# Recognition of a DUF6869 protein by an antibody Fv

The target was a DUF6869 domain-containing protein from Xanthomonadaceae. Its binding site spanned helices and loops, mixing acidic side chains with aromatic ones.

Target sequence: MEDSIDIETWANAFIELHSIEQEIDTDHPLWWAVERTFHGLRRDDAEDLWDFVLFVLGRRPNENVLSCLAAGPLEDLIAYDGKYFIDRIELLVLHDPAFKHLLGGVWQNQTPSDIWSRVEQCRGAAW

Starting Fv: VH: QVQLVQSGAEVKKPGSSVKVSCKASGGSVKGAIDSWVRQAPGQGLEYLGEVLFFFGVTNYNKKFKGRVTITADKSTSTAYMELSSLRSEDTAVYYCARSYRTGGIHLNSIRYWGQGTMVTVSS VL: DVVMTQSPLSLPVTLGQPASISCRSSQSLLYNKRKNLLNWFQQRPGQSPRRLIYKASNRDSGVPDRFSGSGSGTDFTLKISRVEAEDVGVYYCMQNLRNPPTFGQGTKLEIK

This is the structural model for those sequences.
Amino acid sequence: MEDSIDIETWANAFIELHSIEQEIDTDHPLWWAVERTFHGLRRDDAEDLWDFVLFVLGRRPNENVLSCLAAGPLEDLIAYDGKYFIDRIELLVLHDPAFKHLLGGVWQNQTPSDIWSRVEQCRGAAW
Amino acid sequence: QVQLVQSGAEVKKPGSSVKVSCKASGGSVKGAIDSWVRQAPGQGLEYLGEVLFFFGVTNYNKKFKGRVTITADKSTSTAYMELSSLRSEDTAVYYCARSYRTGGIHLNSIRYWGQGTMVTVSS
Amino acid sequence: DVVMTQSPLSLPVTLGQPASISCRSSQSLLYNKRKNLLNWFQQRPGQSPRRLIYKASNRDSGVPDRFSGSGSGTDFTLKISRVEAEDVGVYYCMQNLRNPPTFGQGTKLEIK
């Protein structure tokens, strides 16, 4: 059901959920918006997750939303699908200061070292 | 309310393996992260690793890399931790714990704890 | 690995008096310039650990308001405003910013 909801509605729900710093229980009415981001662990769903990340970022949300966006969906795309996105990441950083900033919230975790080296070379300050 | 019930105490010989189970009830499945932490007698707490339950994605403490394997069985709502090549210093209470992912794996706090499983390694 | 250092390691306290436990990390635990990824746990004798505080200052559900956490960066404090008999146990801090998560060595709180 939640997978049929358009990216704009998904992004708005994610932003609403994360606008207040709090521990979120899985019975929260908007929990589905977080759960849908886990689809980025599947390559077939990664393009939707990429579009979602850019949509959320474009709304200029507060720092708590940005931290959740960076350390979850964006980090997953880089860690598990980085070879498919790294070229786009490098190009986007050249033209989008907000994305360059967002990338600073991404941790290496399981990201292969060759992909991670490229991320480090193009991102802004780590935060 | 999330509840975690672990398998019973084990006595093992050096060089063997142990597999501890952790059955979960309550809460969401897709966002669940099951962590394993041990406590040697009279000592502090030490993280072993975790699994993103639904997807099977793991992260291990490099100190235990090669000896610890963490798995999840969605059909029984049970996570497993297997520690191989046991030594006497592996004698400890082993806890499973659950939290829910709201960001990257490293941001998850350990929240709900099982009752613990005593593993004794002796000749 | 991030080293977490607690002091004191043993804390005898008179019933009804305040208690304070310090935790210092070898690296800043500040994430996104706002969040300190530092947790406090209580382990009563013979029991599993219980989370008290997450993100340095947020009390978990069901934790009495006499417990409070504070601090930022590398220096953190758990305070109990008025110690009760049920507060006996070992208290651990834990960082979850860097892999692996690491715990302090523990502070044993006792009624003297």

Every structure and outcome here reflects a computational prediction of the interface, not a laboratory measurement. Residues are numbered sequentially along each chain. Antibody residues are marked VH or VL, and unmarked residues belong to the target.

1. The VH G31D mutant, set against the starting design, was a weaker predicted binder. The CDR-H1 glycine had lain just within reach of target W31 and F38. The mutant could not be placed reliably, so the cause was uncertain, but a carboxylate may have been too bulky or too polar beside these rings.

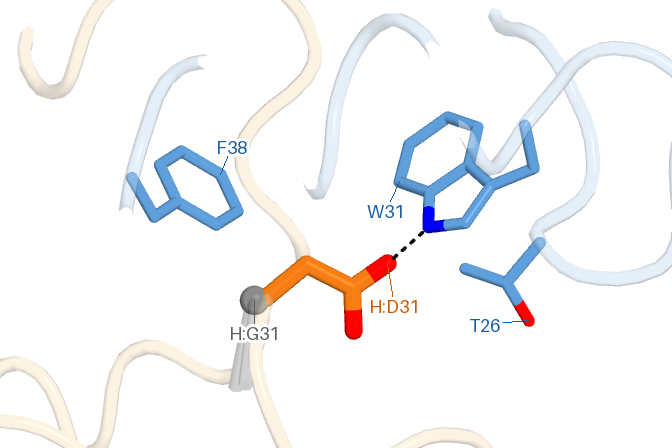
VH G31D is shown with T26, W31 and F38, with the old side chain in gray, the new one in orange and target residues in blue. Here and below, any dashes link polar atoms that lie close in one sampled model; the discussion ignores those that don't recur across predictions.

2. VH T102L was predicted to be neutral for binding relative to the starting design. In CDR-H3, threonine had rested against target W31, whereas leucine met H18 and I24, and VL K35 lost its packing on N64. One set of contacts apparently paid for the other, and threonine stayed.

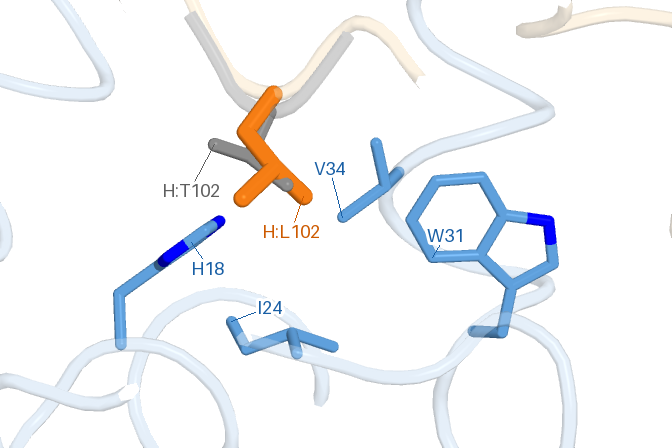
VH T102L is shown with target H18, I24, W31 and V34.

3. In predicted binding, VH Y100L made the antibody superior to the starting design. Tyrosine had packed only against target T26, while leucine reached D25, T26 and W31, suggesting that a branched aliphatic group fitted this patch better than a flat ring. VL N32 gained a backbone hydrogen bond with W127, although packing was lost between VH S28 and T26 and between VL K35 and N64. The mutation was carried forward.

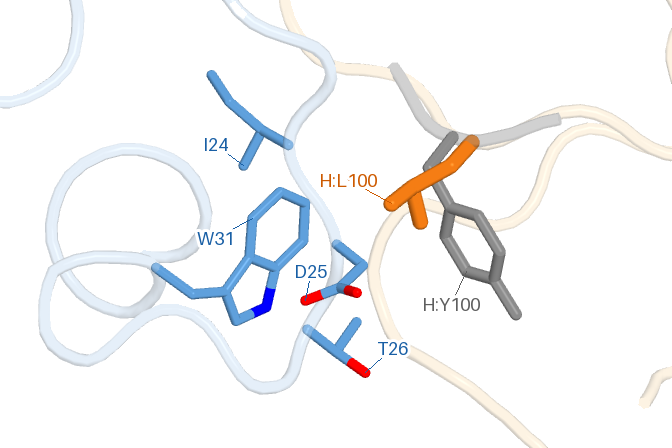
VH Y100L is shown with target I24, D25, T26 and W31.

4. The VL N32F mutant was modelled as equivalent in binding to the best design so far. The CDR-L1 asparagine had hydrogen-bonded to target S67 and the backbones of E63 and W127. Phenylalanine gave up these bonds and lay against E63, L66, S67, H101 and W127. Broader packing seemed only to offset the polar losses, and the mutation was not kept.

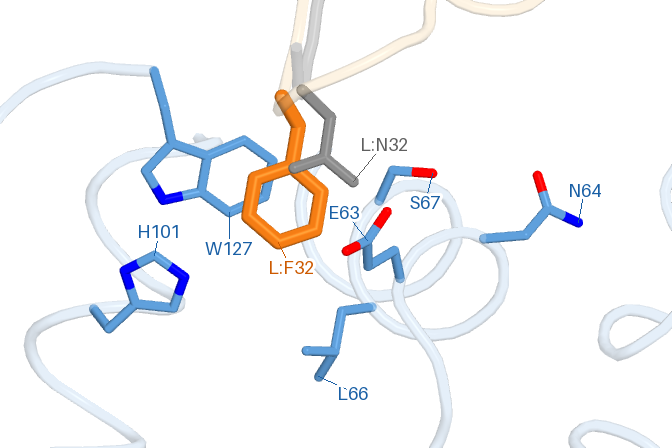
VL N32F is shown with target E63, L66, S67, H101 and W127.

5. VH G103M was expected to be neutral for binding relative to the best design so far. Like glycine, methionine only grazed target A71 and G72. A hydrogen bond to S67 passed from VL N32 to VL K35, and VH L107 no longer packed against A71. The mutation was set aside.

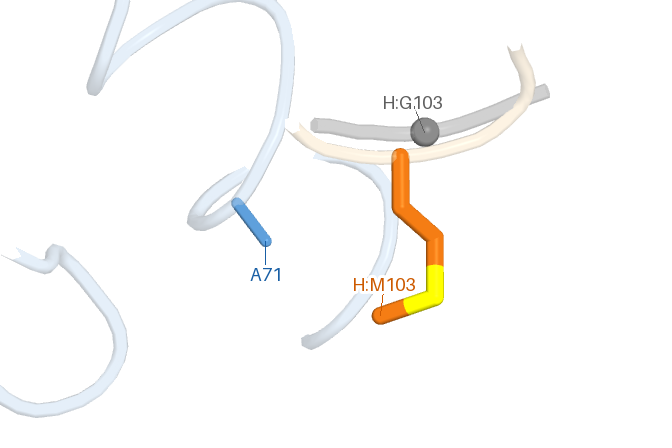
VH G103M is shown with target A71.

6. In computed binding, VL K35Q left the antibody on par with the best design so far. Glutamine preserved lysine's hydrogen bond to target N64 and added packing and a hydrogen bond with E21. Removing a positive charge near that glutamate may have cancelled the gain. Lysine was retained.

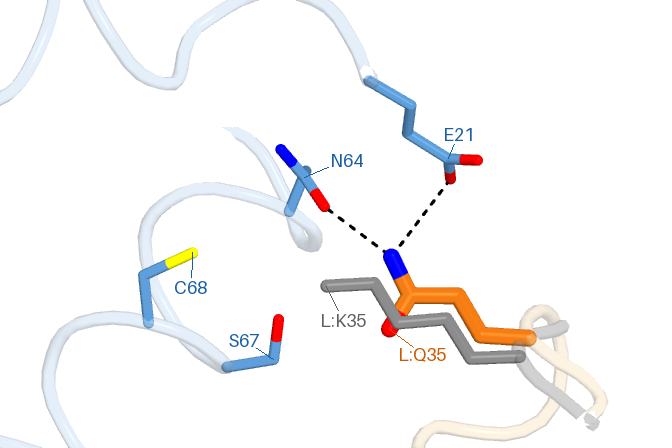
VL K35Q is shown with target E21, N64, S67 and C68.

7. The VH F54V mutant, set against the best design so far, was a weaker predicted binder. The CDR-H2 phenylalanine had made no consistent contact with the target, whereas valine packed against F38, and VH K30 gained a salt bridge with E35. These contacts did not explain the decline. The ring may have supported the shape of its own loop.

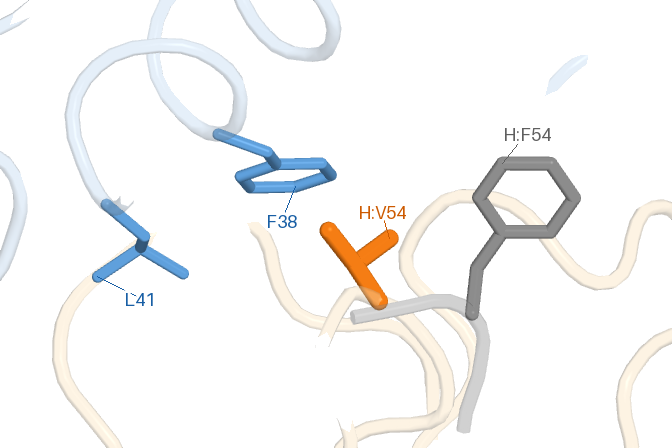
VH F54V is shown with target F38 and L41.

8. VH G104A was predicted to be detrimental to binding relative to the best design so far. Alanine kept glycine's backbone hydrogen bond with target A71 and also packed against that residue, while VH L107 ceased to do so. The methyl group, which offered no new polar interaction, perhaps did too little to repay the adjustment of the loop.

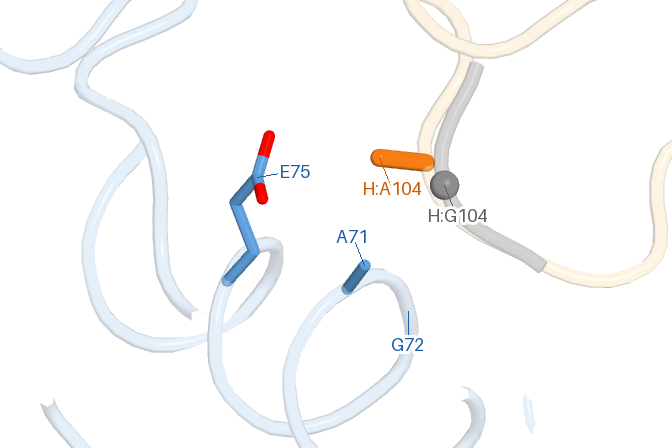
VH G104A is shown with target A71, G72 and E75.

9. In modelled binding, VH G31Q+I105V made the antibody far inferior to the best design so far. The glycine had lightly brushed target W31 and F38, and the isoleucine Y80. No dependable structure emerged for the mutant. The result echoed VH G31D and suggested little room at that position, but the two mutations were not tested apart.

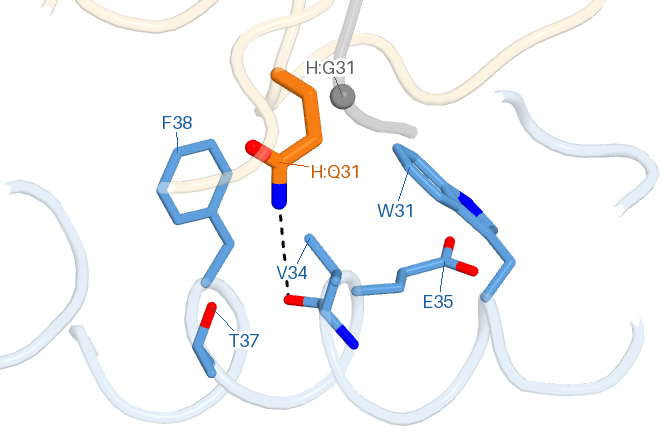
VH G31Q is shown with target W31, V34, E35 and F38.

10. The VH L100N + VL N32F mutant was computed to bind more weakly than the best design so far. Of leucine's contacts with target D25, T26 and W31, asparagine kept only T26. Phenylalanine again traded hydrogen bonds for packing. Because VL N32F alone had been neutral, the likelier cause was the loss of leucine's nonpolar surface.

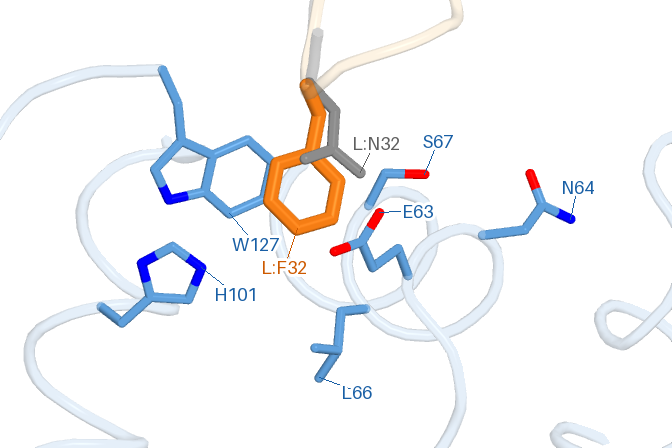
VL N32F is shown with target E63, N64, S67 and W127.

11. VL Y31I+N99R was expected to impair binding relative to the best design so far. Tyrosine had packed against target S67, G105, W107 and W127 and hydrogen-bonded to the G105 backbone. Isoleucine, lacking both ring and hydroxyl, only skimmed S67 and W127. At VL position 99, both residues made marginal contact with N109. Loss of the tyrosine was the more plausible cause, though it was not isolated.

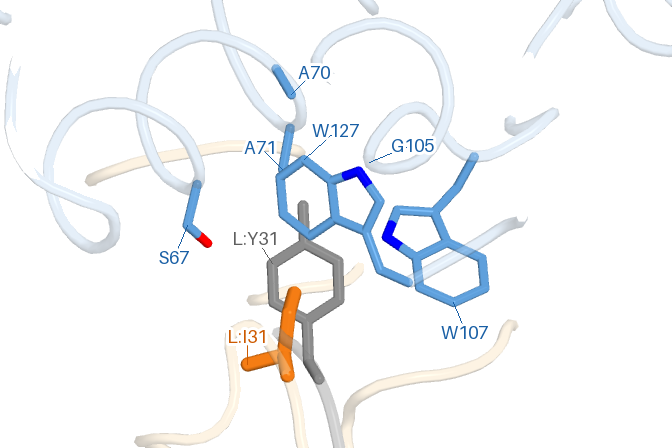
VL Y31I is shown with target S67, G105, W107 and W127.

12. In predicted binding, VH G103M + VL N32G made the antibody superior to the best design so far. Methionine now packed against target A71, which VH L107 relinquished. The new glycine kept only the backbone hydrogen bond with W127, and neighboring VL K33 gained contact with E63. Since VH G103M alone had been neutral, the benefit presumably needed the glycine, which may have let CDR-L1 settle differently. Whether it also needed the methionine remained open, and both were carried forward.

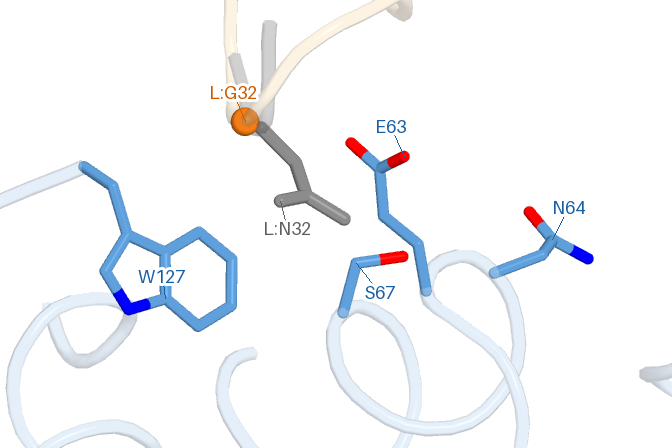
VL N32G is shown with target E63, N64, S67 and W127.

13. The VH G104S mutant, set against the best design so far, was a stronger predicted binder. Serine preserved the backbone bond with target A71, packed against it, and added hydrogen bonds to E75 and the backbones of A71 and G72. VH M103 shifted from A71 to C68. The hydroxyl probably supplied what alanine had lacked, although the two were tried in different backgrounds. Serine was kept.

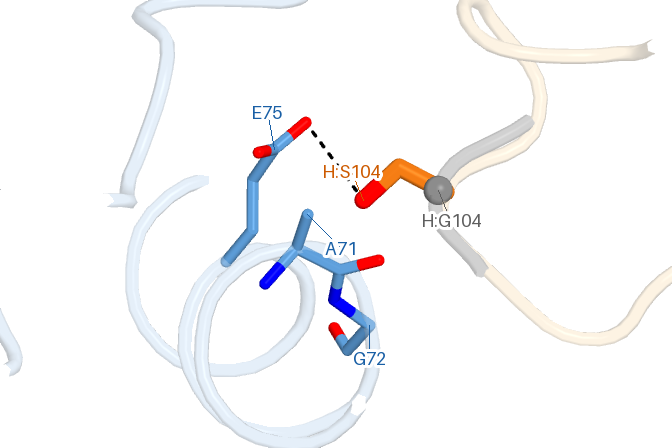
VH G104S is shown with target A71, G72 and E75.

14. VH K30R+H106L was predicted to be severely detrimental to binding relative to the best design so far. Arginine retained lysine's packing against target E35 but brought its positive charge close to R42. Histidine had lain against W107 and N109, whereas leucine found no lasting partner. Charge repulsion, lost packing or both could have been responsible.

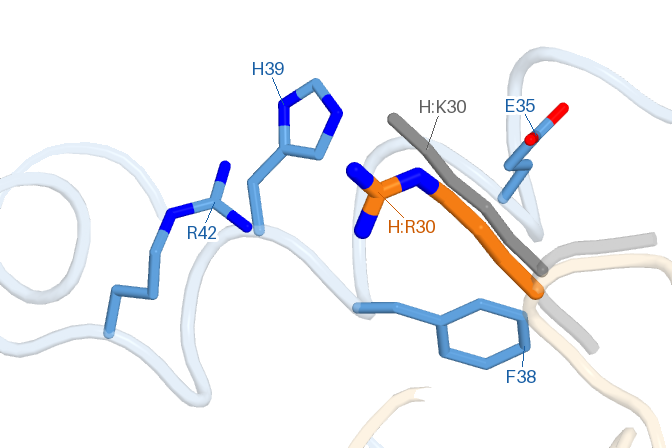
VH K30R is shown with target E35, F38, H39 and R42.

15. In computed binding, VL R98H made the antibody superior to the best design so far. The CDR-L3 arginine had packed against target W107, which histidine scarcely reached, so the local contacts did not explain the gain. VH H106 acquired a hydrogen bond to N109, suggesting an indirect benefit. The mutation was kept.

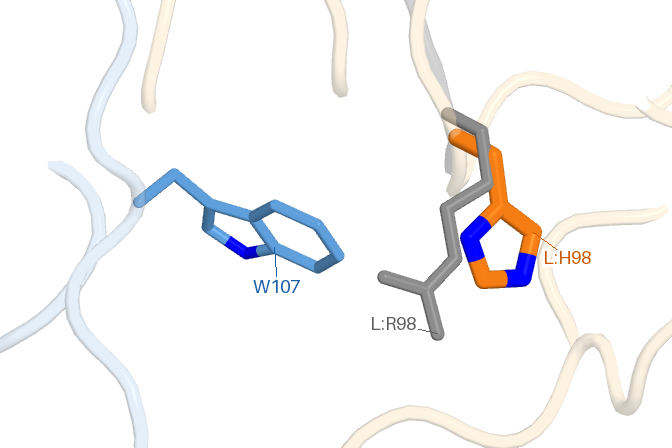
VL R98H is shown with target W107.

The best design overall was mutant 15, which combined VH Y100L+G103M+G104S with VL N32G+R98H. It was predicted to bind far better than the starting design, and its interface was modelled with confidence.

Final Fv: VH: QVQLVQSGAEVKKPGSSVKVSCKASGGSVKGAIDSWVRQAPGQGLEYLGEVLFFFGVTNYNKKFKGRVTITADKSTSTAYMELSSLRSEDTAVYYCARSLRTMSIHLNSIRYWGQGTMVTVSS VL: DVVMTQSPLSLPVTLGQPASISCRSSQSLLYGKRKNLLNWFQQRPGQSPRRLIYKASNRDSGVPDRFSGSGSGTDFTLKISRVEAEDVGVYYCMQNLHNPPTFGQGTKLEIK

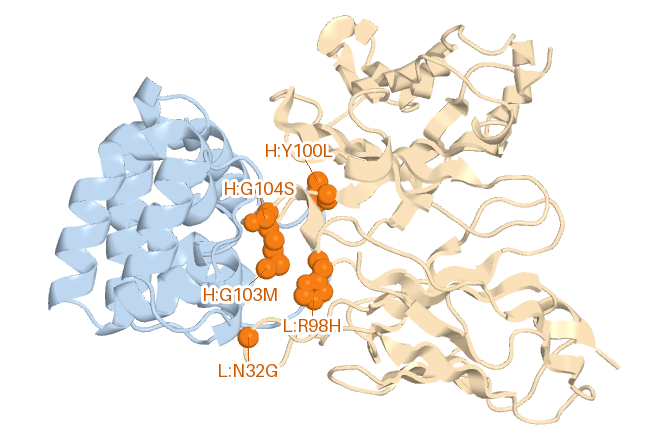
The whole final complex is shown with the target in pale blue, the antibody in pale orange and side chains that differ from the start as orange spheres.

The predictions favored an interface carried largely by CDR-H3 and CDR-L1. In VH, they preferred leucine at position 100 against target D25, T26 and W31, and a small hydroxyl-bearing residue at 104 beside A71 and E75. In VL, they favored tyrosine at 31 against W107 and W127, histidine over arginine at 98, and glycine at 32 when paired with VH M103. VH H106 engaged W107 and N109, VH F55 covered F38 and L41, and basic residues met the target's acids: VH R101 with D76, VL R34 with E63, VL K35 with E21 and VL R51 with E23.

The predictions disfavored replacing VH G31 with a larger polar residue, shrinking VH F54 to valine and placing alanine at VH 104. On the less direct evidence of double mutants, they also argued against asparagine at VH 100, aliphatic replacements for VL Y31 or VH H106, and arginine at VH 30, close to the like charge of target R42.